Interviewer: The target is a DUF7768 domain-containing protein from Thermoanaerobacteraceae, and the binder is an antibody Fv, numbered sequentially along each chain.

Target: MSKFVYICHPYSANPSANKVKFYKIFRFIKNNFKEVVPFSPVHAFGEFYDDRKEEDRREVLKLCTDVLKRCDEVWVFGNWQSSEGCRLEVKTAENEGIKVRFFNDEEVGL

Starting design: VH: QITLKESGPTLVKPTQTLTLTCTVSGFSLTSYYVHWIRQPPGKALEWLGVIYLDGSTDYNAAFMSRLTITKDNSKNQVVLTMNNMDPVDTATYYCARRQPNESRFDYWGQGTLVTVSS VL: DIQMTQSPSSLSASVGDRVTITCKASQDVIVFVAWYQQKPGKAPKLLIYDASFRFTGVPDRFSGSGYGTDFTFTISSLQPEDIATYFCQQGFDIPTTFGQGTKLEIK

Modelled complex:
Amino acid sequence: MSKFVYICHPYSANPSANKVKFYKIFRFIKNNFKEVVPFSPVHAFGEFYDDRKEEDRREVLKLCTDVLKRCDEVWVFGNWQSSEGCRLEVKTAENEGIKVRFFNDEEVGL
Amino acid sequence: QITLKESGPTLVKPTQTLTLTCTVSGFSLTSYYVHWIRQPPGKALEWLGVIYLDGSTDYNAAFMSRLTITKDNSKNQVVLTMNNMDPVDTATYYCARRQPNESRFDYWGQGTLVTVSS
Amino acid sequence: DIQMTQSPSSLSASVGDRVTITCKASQDVIVFVAWYQQKPGKAPKLLIYDASFRFTGVPDRFSGSGYGTDFTFTISSLQPEDIATYFCQQGFDIPTTFGQGTKLEIK
Repeated sequence: MSKFVYICHPYSANPSANKVKFYKIFRFIKNNFKEVVPFSPVHAFGEFYDDRKEEDRREVLKLCTDVLKRCDEVWVFGNWQSSEGCRLEVKTAENEGIKVRFFNDEEVGL
Repeated sequence: QITLKESGPTLVKPTQTLTLTCTVSGFSLTSYYVHWIRQPPGKALEWLGVIYLDGSTDYNAAFMSRLTITKDNSKNQVVLTMNNMDPVDTATYYCARRQPNESRFDYWGQGTLVTVSS
Repeated sequence: DIQMTQSPSSLSASVGDRVTITCKASQDVIVFVAWYQQKPGKAPKLLIYDASFRFTGVPDRFSGSGYGTDFTFTISSLQPEDIATYFCQQGFDIPTTFGQGTKLEIK
């Protein structure tokens, strides 16, 4: 039975470069885990919300936590502590008792 | 070194317009938001408003009819204008910095006390 | 507007004591609470952001926790230089709002 996994990686500070990193993360997961369904909040919401607008930023943050709460695990990549969205996601997972798994950049190819 | 400094009159008469200038150093107004926040003596801080990178603003609804925030990126200045001052507007006025996509005020000016009285 | 209710309003403690201050938001702010220290006649200084992260240069005796509506700020071992007023701020929605403050005194 497949696990739904929320992918946590910084985005807003460098959207173009960070989208490329999400692709590398998904390729890593595909190659190393067969029963995992990765979810990318960036690809789900990034084209429809402008996080430079305060209203959109607040809405996207709430939507991301709603999806995260329905995932089986949260997998964390990159320098997550430097990102508001990532800090929120990790703390939400801890509050909800959702398993958090951390990956270092070296094992993923980042 | 990141600094913000408020300047302007310290005494204003009722009905007059207050103009305060926040001069910033160590960062660019094209990269950070600046907020105005005041503290009446012995009371909690009150948020007044913010100016964004593109010059758009948001104001606290309680003050928005009297309040204008503008900036000049090249002069490193953010200006607060507040019309029709009343003695209840006596407070220390601060400008404070917020990084886009963050929710806290990391650096504040020292503040300037503005007294409104006859 | 989101109200931030802080308790206690004042607190007296001895050097070395553990001090705890709480802040309750009237609505869910997720993690978006910051804590500030303000000494008389001075601007506030940021200590904690996003409920639990210490700002740069802040000693590790200062900590925070919370999620949703209930937030806690702790000084693990009170020092003489910690005499100040402490207050919370929600940064989730505008207008951003502040707790009324907790005046901390040493006895």

How does the antibody sit?

Designer: It covers a mostly helical, highly charged surface. The heavy chain forms salt bridges with target E54 and R87 and hydrogen-bonds to R57 and E84. The light chain lays hydrophobic residues around target L61 and L88 and pairs aspartates with R58 and R87. These structures, and every effect discussed here, come from computation rather than experiment.

Interviewer: Each step is compared with the template, the best design so far. What does heavy-chain N101F do?

Designer: The asparagine, in CDR-H3, touches only target S12. Phenylalanine brings a predicted gain and joins the template. It keeps S12, adds target A13, D51, R52 and R57, and makes a backbone hydrogen bond to R57. The larger ring probably fills space that asparagine leaves open.

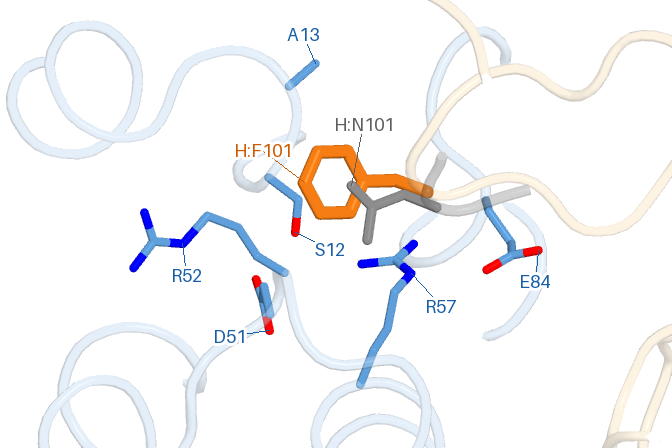
Heavy-chain N101F near target S12, A13, D51, R52 and R57, with the old side chain gray, the new one orange and target residues blue. The close-ups each come from a single predicted structure, whose polar contacts are dashed; a bond that most other predictions lack is treated as absent in the text.

Interviewer: What about heavy-chain R98Y, in the same loop?

Designer: The arginine forms a salt bridge with target E54. Tyrosine scores far below the template, and the complex cannot be modelled with confidence. A neutral ring presumably cannot replace the charge pairing.

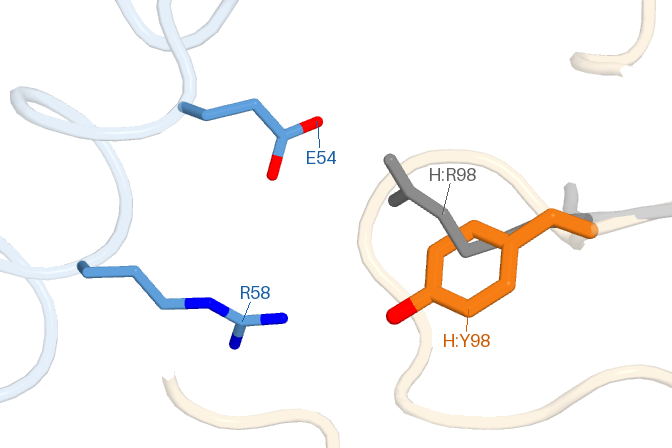
Heavy-chain R98Y, overlaid on the template's pose, beside target E54 and R58.

Interviewer: And heavy-chain F101G + light-chain A51D?

Designer: F101 covers the target patch around S12 and R52, while A51, in CDR-L2, has no consistent contact. Together the mutations are expected to hurt. The new aspartate pairs with target K91, but glycine only grazes target E84. Losing the ring likely outweighs the added salt bridge, though the two effects are not separated.

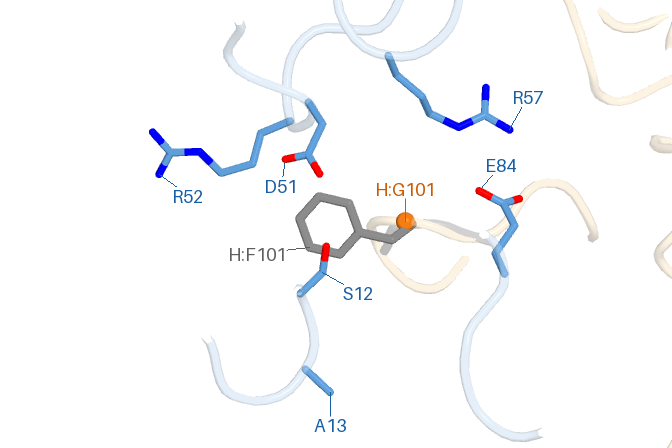
Heavy-chain F101G with target S12, A13, D51, R52, R57 and E84.

Interviewer: How does heavy-chain Y33K fare?

Designer: This CDR-H1 tyrosine only brushes target E54. Lysine gives a large predicted loss, with no reliable placement of the antibody. So faint a contact does not explain that; perhaps the ring supports the neighboring loops.

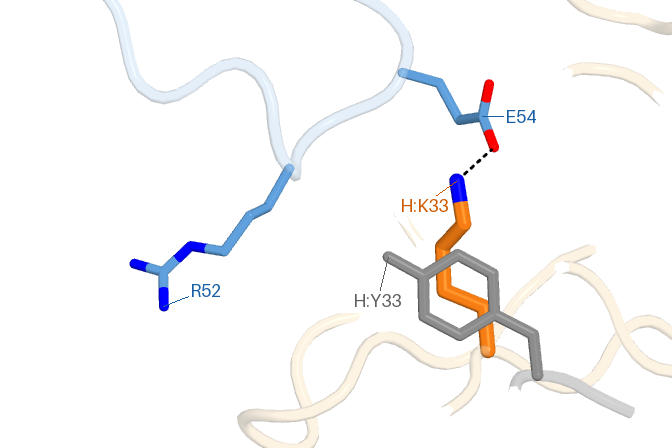
Heavy-chain Y33K near target R52 and E54.

Interviewer: What happens with heavy-chain Y52T?

Designer: The tyrosine, in CDR-H2, rests against target E54. The mutation is computed to be unfavorable. Threonine makes no lasting contact with the target, probably because it is too short to reach.

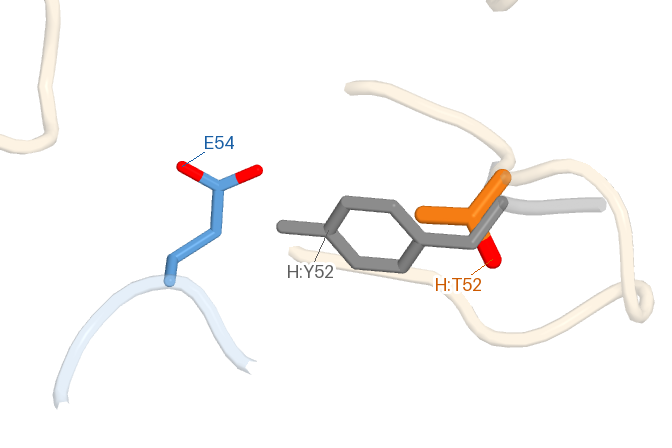
Heavy-chain Y52T and target E54.

Interviewer: Back in CDR-H3, what about heavy-chain S103P?

Designer: Serine holds target E84 through both side-chain and backbone hydrogen bonds. Proline is expected to reduce affinity sharply, and the binding geometry becomes uncertain. It has neither a hydroxyl nor a backbone NH to donate, and it may also bend the loop.

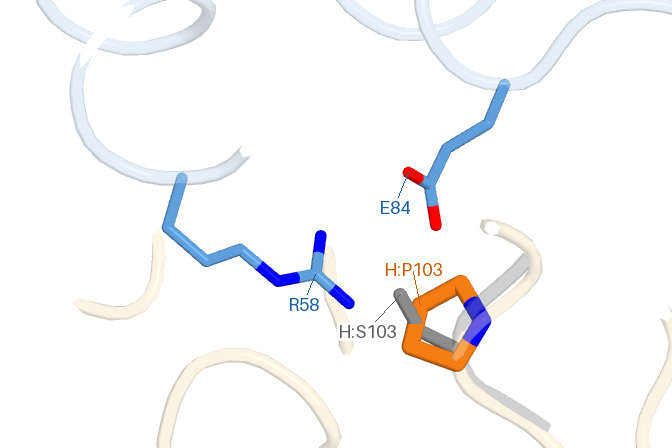
Heavy-chain S103P, overlaid on the template's pose, with target R58 and E84.

Interviewer: Suppose the step is heavy-chain F101Y + S103W.

Designer: That alters both the ring against the target's S12 patch and the serine bonded to target E84. The pair scores far below the template and yields no trustworthy structure. Tryptophan may be too bulky for the serine's place, but the tyrosine's added hydroxyl could contribute too.

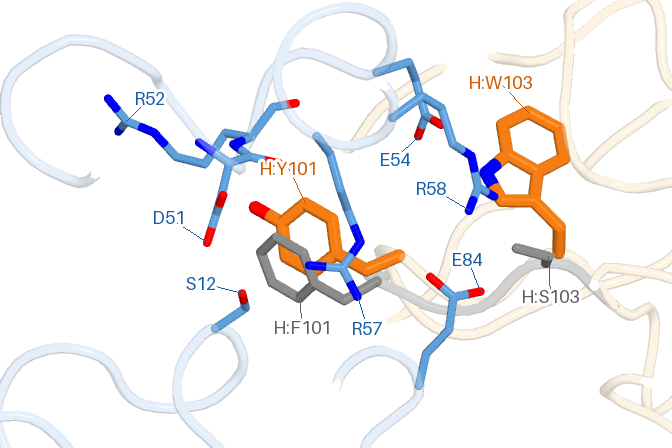
Heavy-chain F101Y + S103W, overlaid on the template's pose, among target S12, D51, R52, E54, R57, R58 and E84.

Interviewer: What does heavy-chain R98H give?

Designer: Again the arginine being replaced is paired with target E54. The predicted loss is large, and the antibody's position is unresolved. Histidine is shorter and mostly uncharged, so, taken with tyrosine, it suggests this site needs both reach and positive charge.

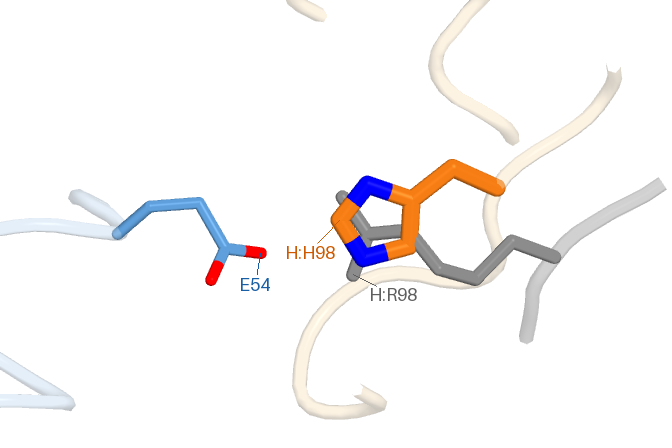
Heavy-chain R98H beside target E54.

Interviewer: And heavy-chain Y52H?

Designer: The tyrosine lies against that same target E54. Histidine is computed to be strongly unfavorable, with no dependable model of the complex. Like threonine, it may fail to reproduce tyrosine's packing, but the contacts do not explain why it fares worse.

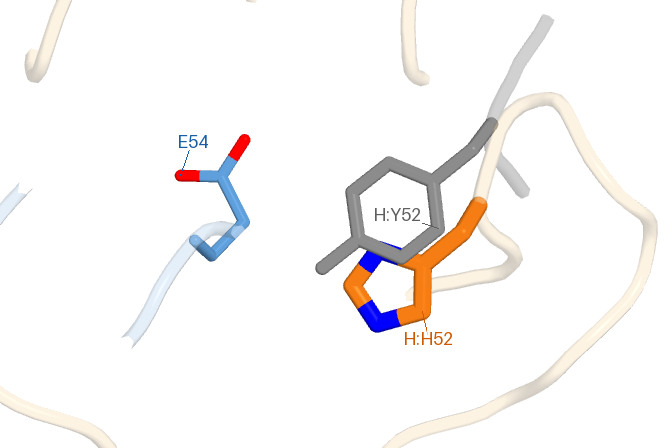
Heavy-chain Y52H beside target E54.

Interviewer: How about heavy-chain R98G + F101D?

Designer: These residues supply the salt bridge to target E54 and the packing around target D51. Replacing both is expected to hurt badly, and no clear binding arrangement emerges. Two anchors probably go at once, and aspartate may also repel target D51.

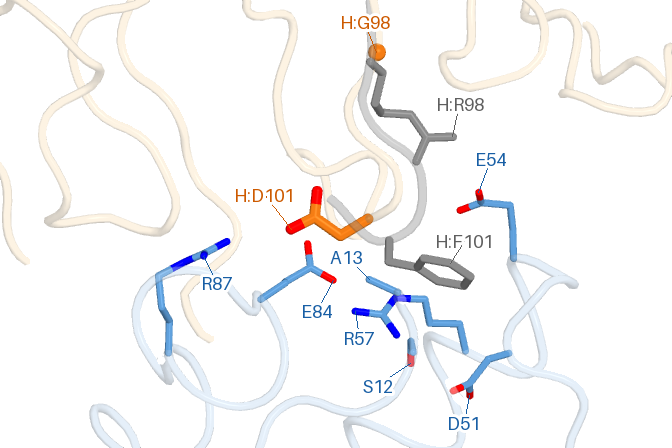
Heavy-chain R98G + F101D, overlaid on the template's pose, with target S12, A13, D51, E54 and R57.

Interviewer: What comes of light-chain F53W + F92Q?

Designer: F53, in CDR-L2, contacts target W80 and R87, and F92, in CDR-L3, lies along target R58 and K62. The result is a large predicted loss, with the interface too uncertain to describe. Tryptophan might crowd its site, or glutamine might give up useful packing; this step cannot tell them apart.

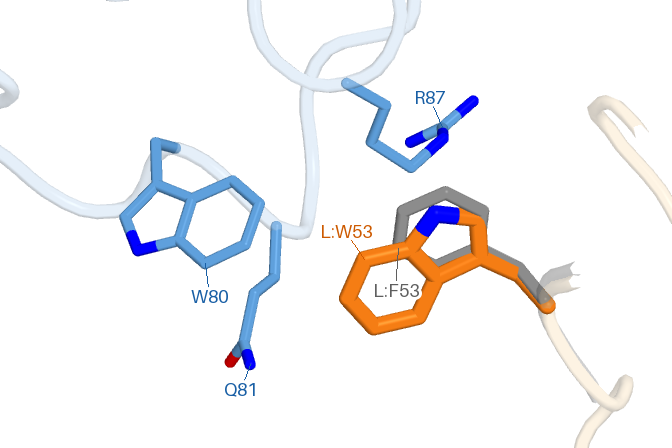
Light-chain F53W near target W80, Q81 and R87.

Interviewer: And light-chain F92Y alone?

Designer: Here the ring against target R58 and K62 acquires a hydroxyl. It scores about level with the template, which keeps phenylalanine. Tyrosine only skims target R57, R58 and K62, and light-chain I30 loses its K62 contact. That packing can apparently loosen at little cost.

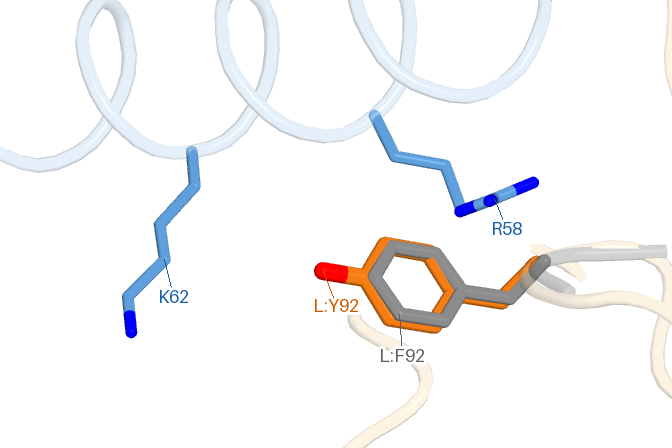
Light-chain F92Y with target R58 and K62.

Interviewer: What about light-chain I30L?

Designer: This CDR-L1 isoleucine sits against target K62 and L88. Leucine is expected to enhance affinity greatly, and it enters the template. In this model it touches target L61 and L88. The two side chains are the same size, so branching farther from the backbone probably fits the target's leucines better.

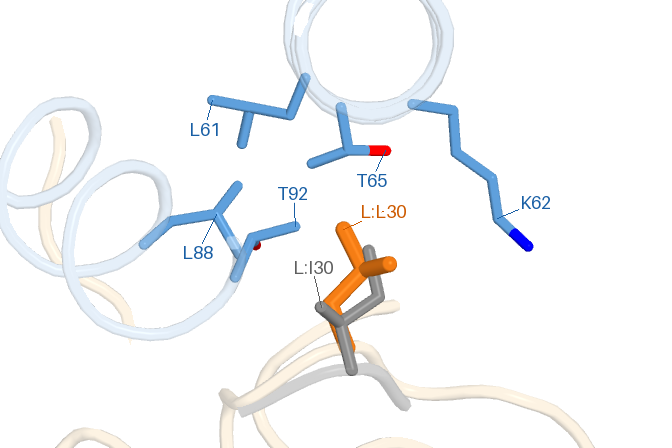
Light-chain I30L among target L61, K62, T65, L88 and T92.

Interviewer: How does heavy-chain F105L compare?

Designer: The phenylalanine belongs to CDR-H3 but has no regular contact with the target. The mutation is computed to be neutral and is not kept. Leucine does not engage the target either, so either hydrophobic residue seems to serve.

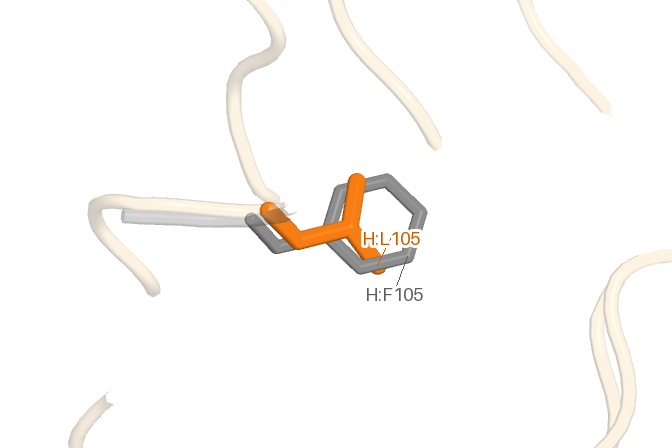
Heavy-chain F105L, with no target residue close enough to be drawn.

Interviewer: What does light-chain V31I + I94W do?

Designer: V31, in CDR-L1, meets target L88, while I94, in CDR-L3, hardly reaches target R58. The pair scores above the template, and both are carried forward. Isoleucine contacts target R87 as well as L88, and tryptophan settles against target E54. The larger side chains plausibly bury more surface, though neither can be credited alone.

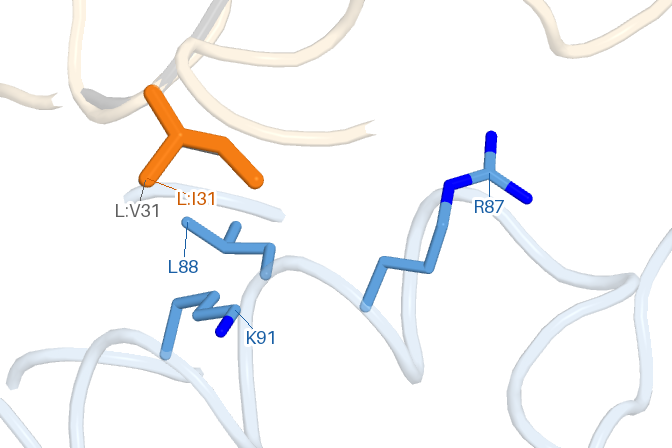
Light-chain V31I with target R87, L88 and K91.

Interviewer: And light-chain Y49E, in the framework?

Designer: The tyrosine leans on target R87. Predicted affinity is essentially unchanged, so tyrosine stays. Glutamate keeps the contact and adds a salt bridge to R87, and light-chain I31 and D50 gain some packing. However, heavy-chain E102 loses its own bridge to that arginine, so one pairing may simply replace another.

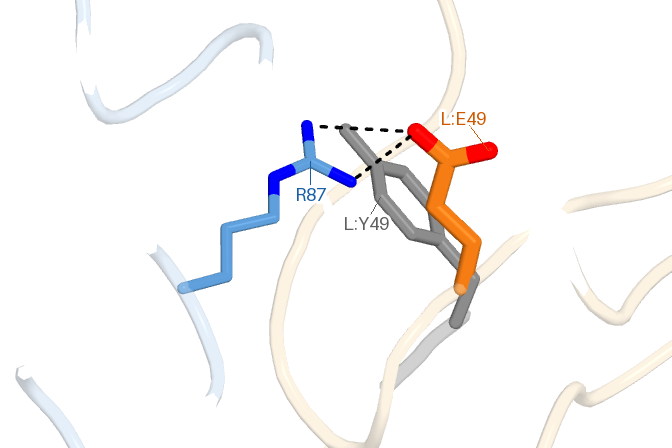
Light-chain Y49E beside target R87.

Interviewer: What happens with light-chain D93G?

Designer: This CDR-L3 aspartate lies against target R58 and forms a salt bridge with it. Glycine scores about the same as the template and is not adopted. It makes only glancing contact with R58, but light-chain W94 now packs there. That may compensate, or the bridge may be worth little in competition with water.

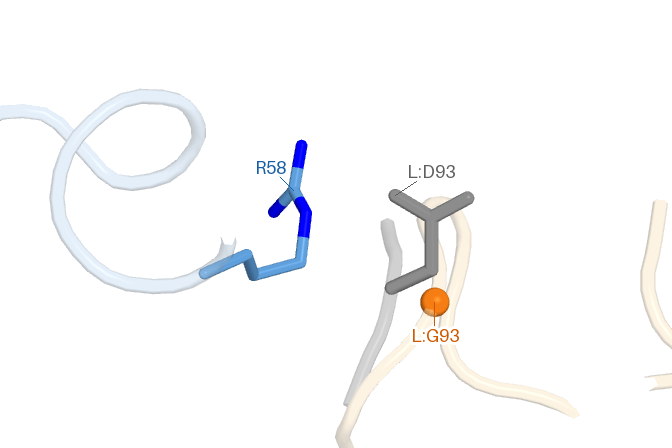
Light-chain D93G beside target R58.

Interviewer: Which design ranks highest overall?

Designer: The one with heavy-chain N101F and light-chain I30L + V31I + I94W. It scores far above the starting design, and its interface is predicted with confidence.

Final design: VH: QITLKESGPTLVKPTQTLTLTCTVSGFSLTSYYVHWIRQPPGKALEWLGVIYLDGSTDYNAAFMSRLTITKDNSKNQVVLTMNNMDPVDTATYYCARRQPFESRFDYWGQGTLVTVSS VL: DIQMTQSPSSLSASVGDRVTITCKASQDVLIFVAWYQQKPGKAPKLLIYDASFRFTGVPDRFSGSGYGTDFTFTISSLQPEDIATYFCQQGFDWPTTFGQGTKLEIK

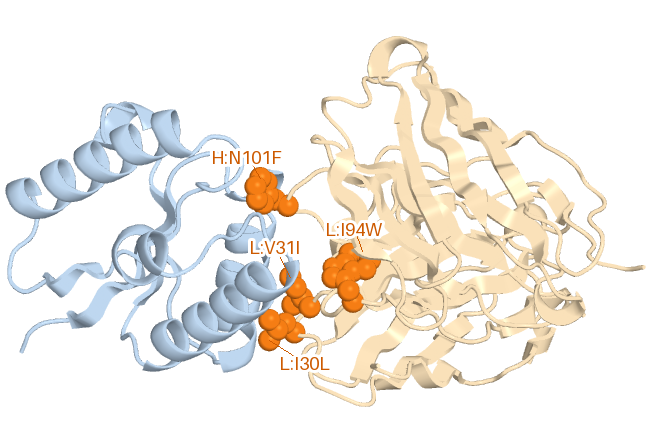
The whole final complex, with the target pale blue, the binder pale orange and side chains that differ from the start as orange spheres.

Interviewer: So what does this target want from a binder?

Designer: On the heavy chain, the predictions favor a long, positive arginine at 98 and a tyrosine at 52, both meeting target E54. They also favor phenylalanine at 101 across the target's S12 and R52 loops, a small hydrogen-bonding serine at 103 for target E84, and keeping tyrosine at 33.

On the light chain, they favor well-fitted hydrophobic side chains around target L61, K62 and L88, especially leucine at 30, with isoleucine at 31 and tryptophan at 94 supported as a pair. Light-chain F32 and Y67 also pack against the target, and D28 pairs with target K62 in the final model, but their importance is untested.

The predictions argue against disturbing those heavy-chain anchors or introducing light-chain F53W + F92Q. They also give little reason to chase salt bridges for their own sake: adding one at light-chain 49 or removing one at light-chain 93 makes no clear difference, whereas a change of shape at light-chain 30 makes a large one.